Researcher: The target is the molybdopterin synthase sulfur carrier subunit from an unclassified Candidatus Bathyarchaeota archaeon.

Target sequence: MRVRVRYYAMAREAAGTGDEAVSLPEGSTVLDLVRALVGLHGPLEEYAFDGNGRPLDYLMFSVNDVDISGLGGFGKVLVDGDTVRVMPPIGGG

Starting minibinder: SRRMRRLLRNLLRLVADSLQRVDPGIAAELRRVADAEPLSLAEARSVLDRGLAIAAAQNAAHPNDDRRSLFPELGTTEDLKFYVDFYIKNAQ

Modeller: All structures and binding effects here are computed, and would need confirming by experiment.

Researcher: The first mutant changes the binder's fourth helix: phenylalanine 82 to valine, tyrosine 83 to phenylalanine and tyrosine 87 to lysine. What do the original residues touch?

Modeller: Phe82 lies against target Tyr8 and Arg85. Both tyrosines contact target Met60 and Ile90 and hydrogen-bond to the target's backbone. Predicted binding is essentially unchanged, so the starting design remains the incumbent. Both hydrogen bonds go, but all three positions keep some packing, which may suffice.

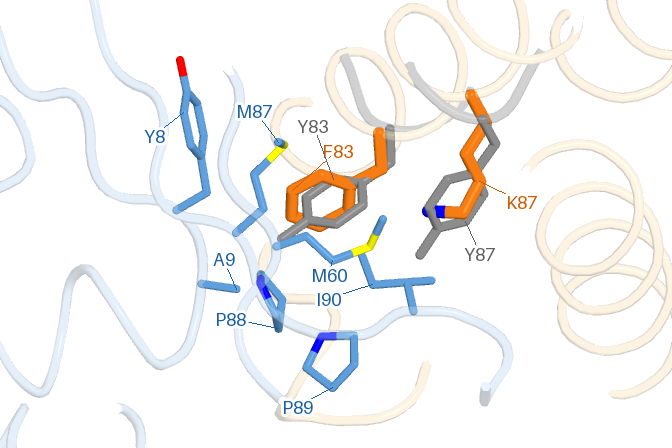
Tyrosine 83 to phenylalanine and tyrosine 87 to lysine near target Tyr8, Met60 and Ile90, with old side chains gray, new ones orange and target residues blue. Each close-up shows one of several predicted models, with close polar atoms joined by dashes; the text counts only contacts that most of the models share.

Researcher: What about glycine 75 to alanine, at a loop position with no stable target contact?

Modeller: The calculation favors it, and it becomes the incumbent. Ala75 only grazes target Ala9 and Ile90, but binder Glu73 gains a backbone-to-backbone hydrogen bond with target Met10, and binder Leu74 moves from target Ile90 to Glu13. Alanine is less flexible than glycine and may steady this loop arrangement.

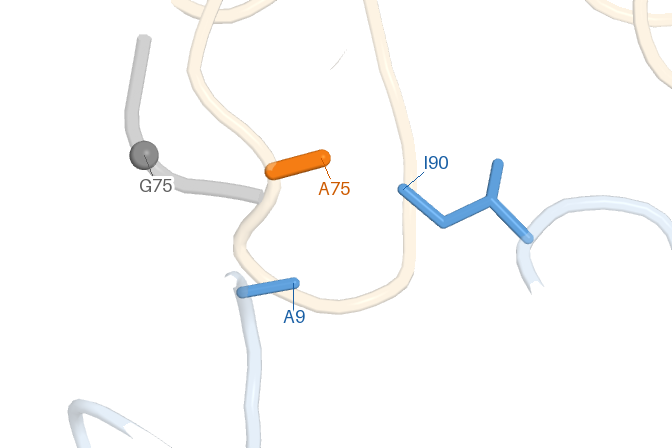
Glycine 75 to alanine near target Ala9 and Ile90, with the old binder superimposed on the new pose.

Researcher: Next come leucine 74 to phenylalanine, threonine 76 to aspartate and aspartate 79 to glutamate.

Modeller: Leu74 rests on target Met10 and Glu13, Thr76 brushes target Arg12, and Asp79 bonds to that arginine and the target's Ala9 backbone. Predicted affinity decreases. Glu79 keeps the salt bridge but loses the backbone bond, Phe74 shifts to target Ile90, and binder Glu73 releases target Met10. The larger side chains may unseat the loop.

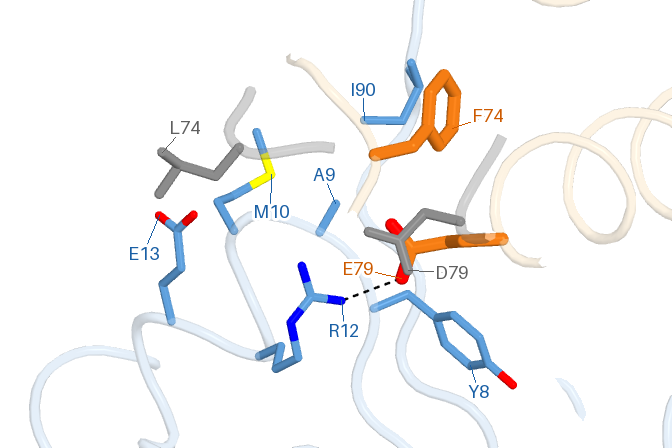
Aspartate 79 to glutamate and leucine 74 to phenylalanine, with target Ala9, Met10, Arg12 and Ile90.

Researcher: And leucine 74 to glycine, tyrosine 83 to proline, tyrosine 87 to valine and asparagine 90 to glutamine?

Modeller: These replace the loop leucine, both backbone-bonding tyrosines and a faint contact with target Asp67. The mutant is strongly disfavored by the calculation, with no reliable binding mode. Lost packing and a proline within the helix are both plausible causes.

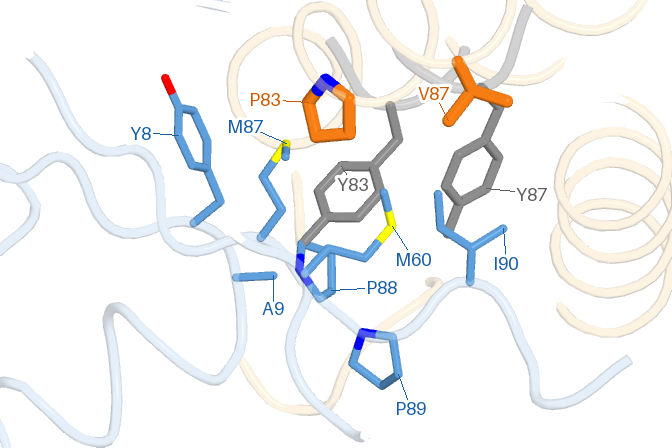
Tyrosine 83 to proline and tyrosine 87 to valine, with target Tyr8, Met60 and Ile90.

Researcher: Consider asparagine 10 to aspartate, leucine 70 to glutamate, phenylalanine 82 to tyrosine and asparagine 90 to glutamine.

Modeller: Asn10, in the first helix, bonds to the target's Gly91 backbone, and Leu70 has no lasting contact. Phe82 covers target Tyr8, Arg85 and Met87, while Asn90 skims target Asp67. Predicted binding is improved, and all four carry forward. Tyr82 keeps the ring's packing and adds a hydrogen bond to target Asp65, Asp10 bonds to the target's Gly92 backbone, and Gln90 settles against target Asp67. The added hydroxyl may help, but its share cannot be separated.

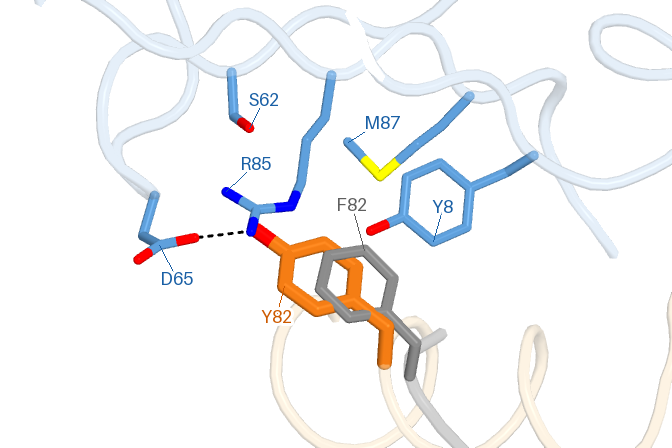
Phenylalanine 82 to tyrosine among target Tyr8, Asp65, Arg85 and Met87.

Researcher: What follows from leucine 14 to alanine, glutamate 37 to arginine and tyrosine 87 to phenylalanine?

Modeller: Leu14 grazes target Ile90 and Gly91, Glu37 makes no regular contact, and Tyr87 meets target Met60 and the Ile90 backbone. This mutant is superior by the score and becomes the incumbent. Phe87 stays on target Met60 without the hydrogen bond. Binder Arg3 and Met4 now engage target Asp67, and binder Leu11 meets target Ile90, so a reseated first helix may contribute.

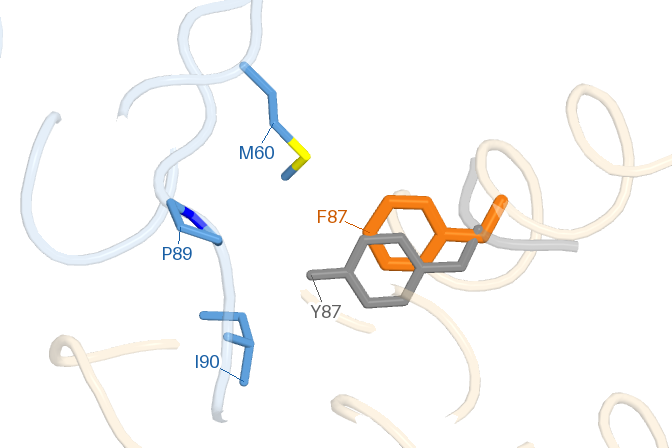
Tyrosine 87 to phenylalanine beside target Met60, Pro89 and Ile90.

Researcher: Met4 now lies against target Asp67. How does methionine 4 to glutamate fare?

Modeller: Predicted affinity decreases sharply. Glu4 puts a negative charge beside the target's aspartate, and repulsion is a likely contributor. Binder Tyr83 also loses target Met60.

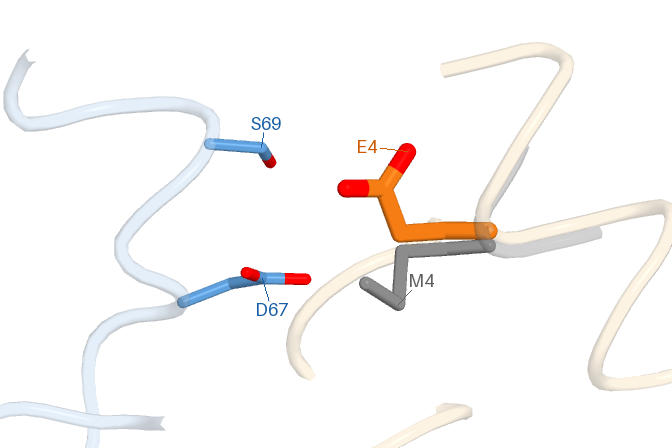
Methionine 4 to glutamate near target Asp67 and Ser69.

Researcher: And the opposite charge at that contact, methionine 4 to lysine?

Modeller: It is predicted to be strongly deleterious. Lys4 does form a salt bridge with target Asp67, but the binder shifts, its Arg3 switches to target Asp57, and its Glu73 loses hydrogen bonds to target Met10 and Tyr58. With both charges disfavored, the position seems to suit an uncharged side chain.

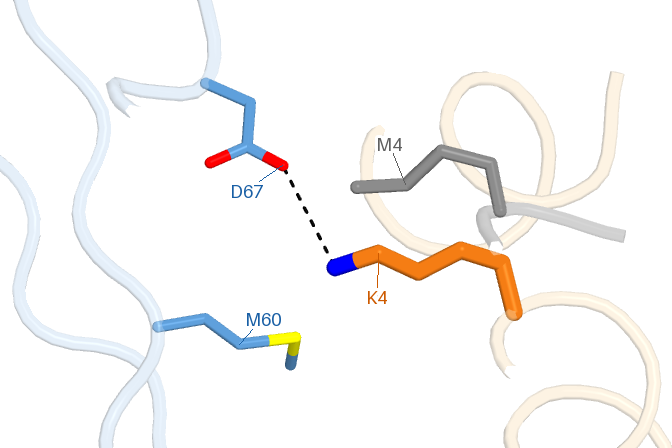
Methionine 4 to lysine near target Met60 and Asp67.

Researcher: What about tyrosine 83 to serine?

Modeller: Tyr83 sits among target Tyr8, Met60, Met87 and Ile90 and bonds to the target's Pro88 backbone. The mutant is far inferior by the score and cannot be placed with confidence. Since phenylalanine is tolerated in the first mutant, the ring probably matters more than the hydroxyl.

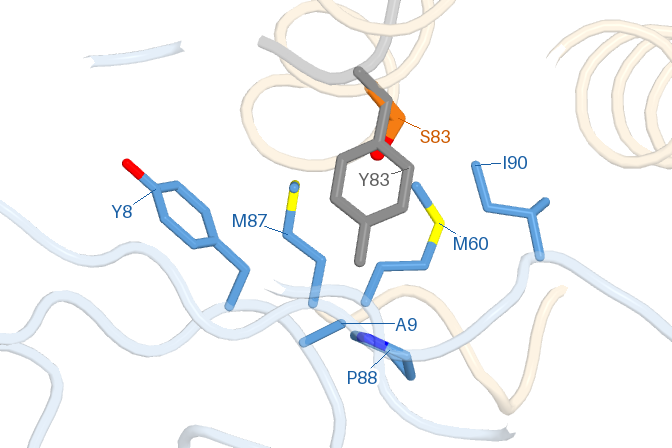
Tyrosine 83 to serine, with target Tyr8, Met60, Met87, Pro88 and Ile90.

Researcher: Now aspartate 10 to tyrosine, alanine 14 to leucine and leucine 74 to isoleucine.

Modeller: Asp10 touches target Gly92, Ala14 skims target Ile90 and Gly91, and Leu74 lies on target Met10 and Glu13. Predicted binding is greatly reduced. Tyr10 reaches target Ile90 and Gly91, but Ile74 loses the leucine's contacts and the first helix leaves target Asp67. Extra bulk in that helix or altered branching in the loop could be responsible.

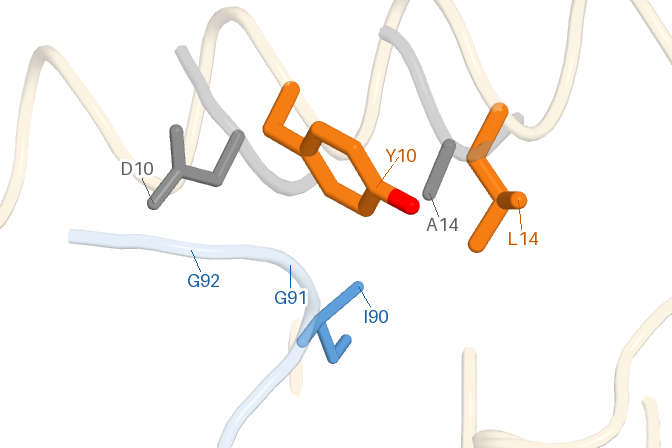
Aspartate 10 to tyrosine and alanine 14 to leucine beside target Ile90, Gly91 and Gly92.

Researcher: Then aspartate 10 to asparagine, leucine 80 to proline and phenylalanine 87 to tyrosine?

Modeller: The old residues touch target Gly92, Ile90 and Met60, respectively. The calculation strongly disfavors this mutant. Tyr87 regains its backbone bond, but Pro80 loses target Ile90 and the binder shifts. Asn10 and Tyr87 both occur in earlier incumbents, so the proline, which suits helices poorly, is the likeliest cause.

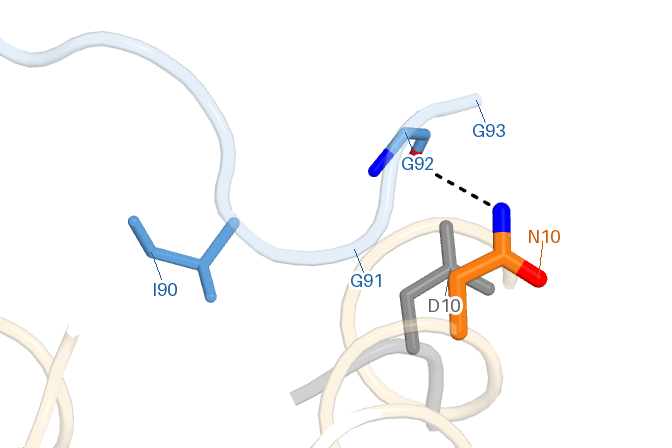
Aspartate 10 to asparagine beside the target's tail, Ile90 to Gly93.

Researcher: Gln90 hydrogen-bonds to the target's Asp65 backbone. What does glutamine 90 to valine do?

Modeller: Predicted affinity decreases substantially. Val90 holds no target contact, and binder Arg3 and Met4 leave target Asp67. Valine is short and lacks an amide, so it probably cannot secure this polar edge.

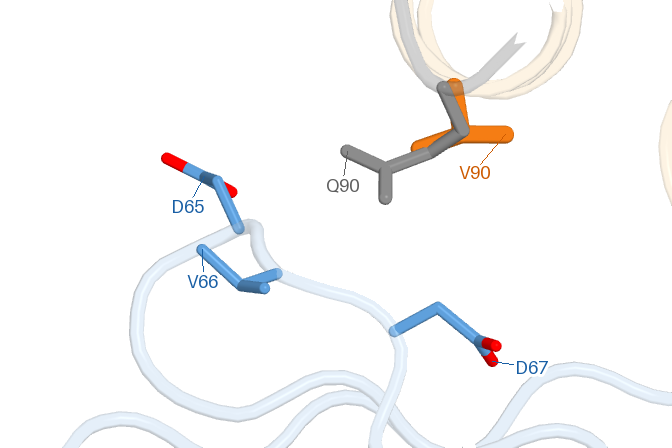
Glutamine 90 to valine near target Asp65, Val66 and Asp67.

Researcher: And tyrosine 82 to asparagine, replacing the residue that spans target Tyr8, Arg85, Met87 and Asp65?

Modeller: It is predicted to be highly deleterious, leaving no dependable pose. Valine is tolerated here in the first mutant, so the likely problem is lost nonpolar packing rather than the missing ring as such.

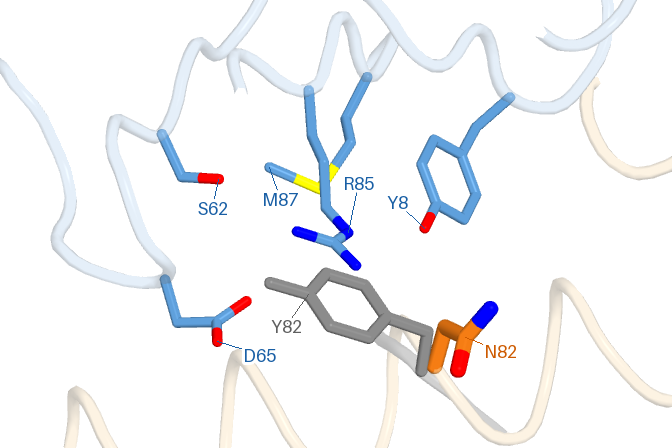
Tyrosine 82 to asparagine, overlaid on the earlier pose, with target Tyr8, Asp65, Arg85 and Met87.

Researcher: Take arginine 3 to valine, aspartate 79 to isoleucine, tyrosine 83 to lysine and phenylalanine 86 to lysine.

Modeller: Arg3 and Asp79 form salt bridges with target Asp67 and Arg12, respectively. Tyr83 occupies the target's nonpolar patch, and Phe86 covers target Ser62, Asp65, Asp67 and Met87. Predicted binding is much reduced. The binder docks differently, with Lys86 paired to target Asp57 and Lys83 bonded to the target's Leu59 backbone. These contacts apparently cannot replace the lost rings and salt bridges.

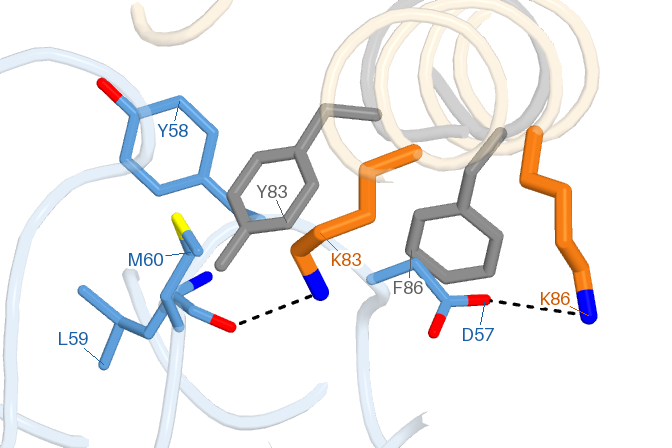
Tyrosine 83 to lysine and phenylalanine 86 to lysine near target Asp57, Leu59 and Met60, with the old binder superimposed on the new pose.

Researcher: How about leucine 80 to phenylalanine, where the leucine meets target Ile90?

Modeller: The mutant is markedly inferior by the score. Neither Phe80 nor binder Pro72 holds target Ile90, and the first helix loses target Asp67. The ring may fit poorly in the space leucine fills.

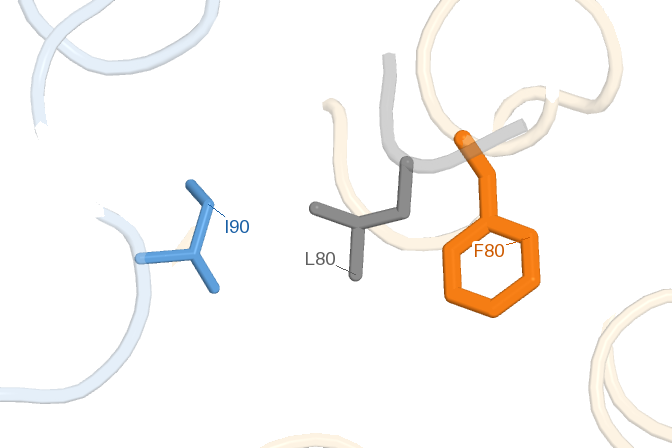
Leucine 80 to phenylalanine beside target Ile90.

Researcher: Next, aspartate 10 to asparagine, aspartate 49 to glutamate and leucine 80 to proline.

Modeller: Asp10 and Leu80 touch target Gly92 and Ile90, while Asp49, in the third helix, has no persistent contact. Predicted affinity decreases steeply, and the placement is uncertain. Proline is again the suspect, though it is not isolated.

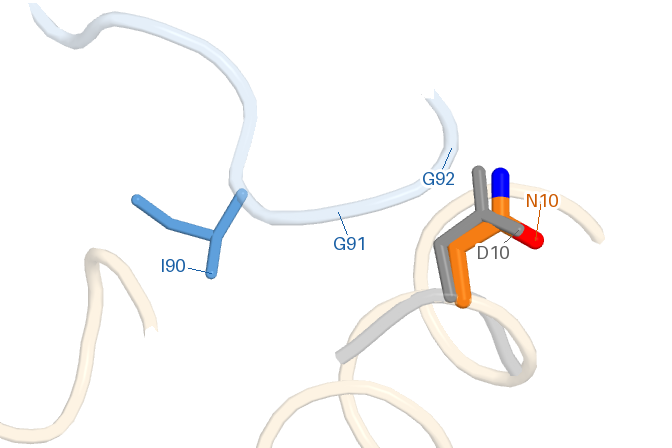
Aspartate 10 to asparagine, overlaid on the earlier pose, with target Ile90, Gly91 and Gly92.

Researcher: Phe87 rests on target Met60. What about phenylalanine 87 to valine?

Modeller: It is heavily disfavored by the calculation, and no convincing complex emerges. Tyrosine, phenylalanine and, in the first mutant, lysine are all tolerated, so valine may be too short or too poor a helix former.

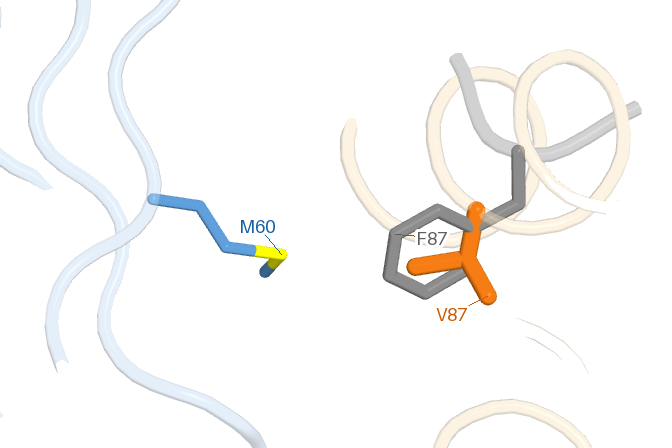
Phenylalanine 87 to valine beside target Met60.

Researcher: And serine 69 to valine, at a binder loop position without stable target contact?

Modeller: It is predicted to be beneficial and becomes the incumbent. Val69 makes no stable contact either, although binder Gln90 gains a hydrogen bond to the target's Asp67 backbone. The contacts do not explain how this substitution helps.

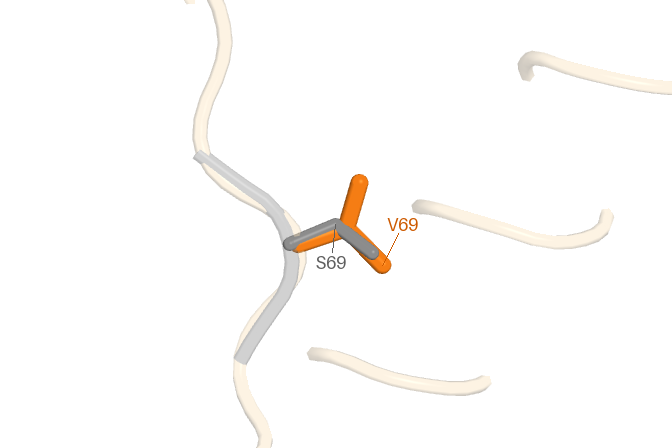
Serine 69 to valine, with no target residue near enough to draw.

Researcher: What of arginine 6 to glutamate, tyrosine 82 to arginine, tyrosine 83 to valine and phenylalanine 86 to leucine?

Modeller: Arg6 has no regular target partner, but the three rings surround target Met87 and cover much of the neighboring surface. Predicted binding is severely reduced, with no trustworthy pose. Removing the rings together probably dismantles the core of the interface.

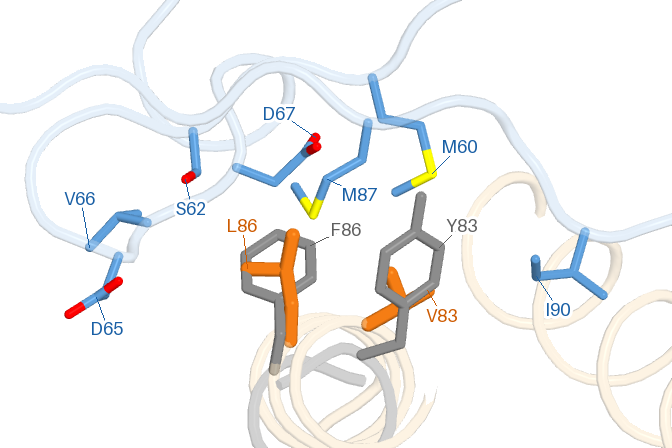
Phenylalanine 86 to leucine and tyrosine 83 to valine, with target Met60, Ser62, Asp67 and Met87.

Researcher: Which design is best overall?

Modeller: The Val69 mutant, which is far superior to the start by the score and has a confidently predicted interface. It also carries Asp10, Ala14, Arg37, Glu70, Ala75, Tyr82, Phe87 and Gln90.

Final sequence: SRRMRRLLRDLLRAVADSLQRVDPGIAAELRRVADARPLSLAEARSVLDRGLAIAAAQNAAHPNDDRRVEFPELATTEDLKYYVDFFIKQAQ

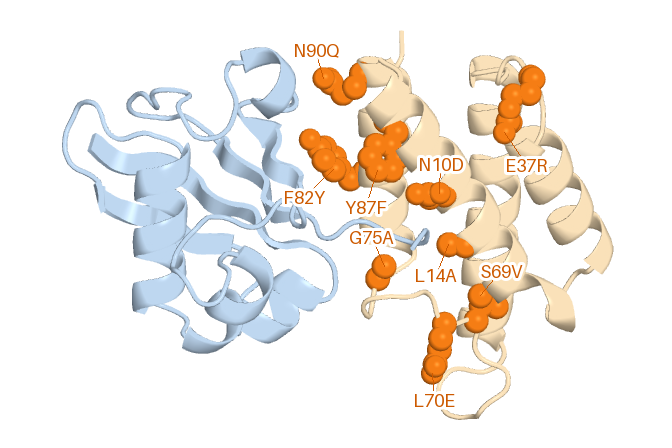
The final complex, with the target pale blue, the binder pale orange and side chains that differ from the start as orange spheres.

Researcher: So what does this target want from a binder?

Modeller: The predictions favor a helix presenting broad nonpolar surfaces to target Tyr8, Met60, Met87 and Ile90. On the binder, that means a ring at 83, leucine at 80, nonpolar packing at 82 and a long side chain at 87, with Tyr82, Phe86 and Phe87 in the best design.

Around that core, the favored binder pairs Asp79 with target Arg12, and Arg3 with target Asp67 beside an uncharged Met4. Its Gln90 bonds to the target's backbone, and alanine at 75 appears to help its Glu73 and Leu74 hold target Met10.

The predictions argue against charge at binder position 4, small polar residues at 82 or 83, valine at 87 or 90, phenylalanine at 80 and, probably, proline in the fourth helix.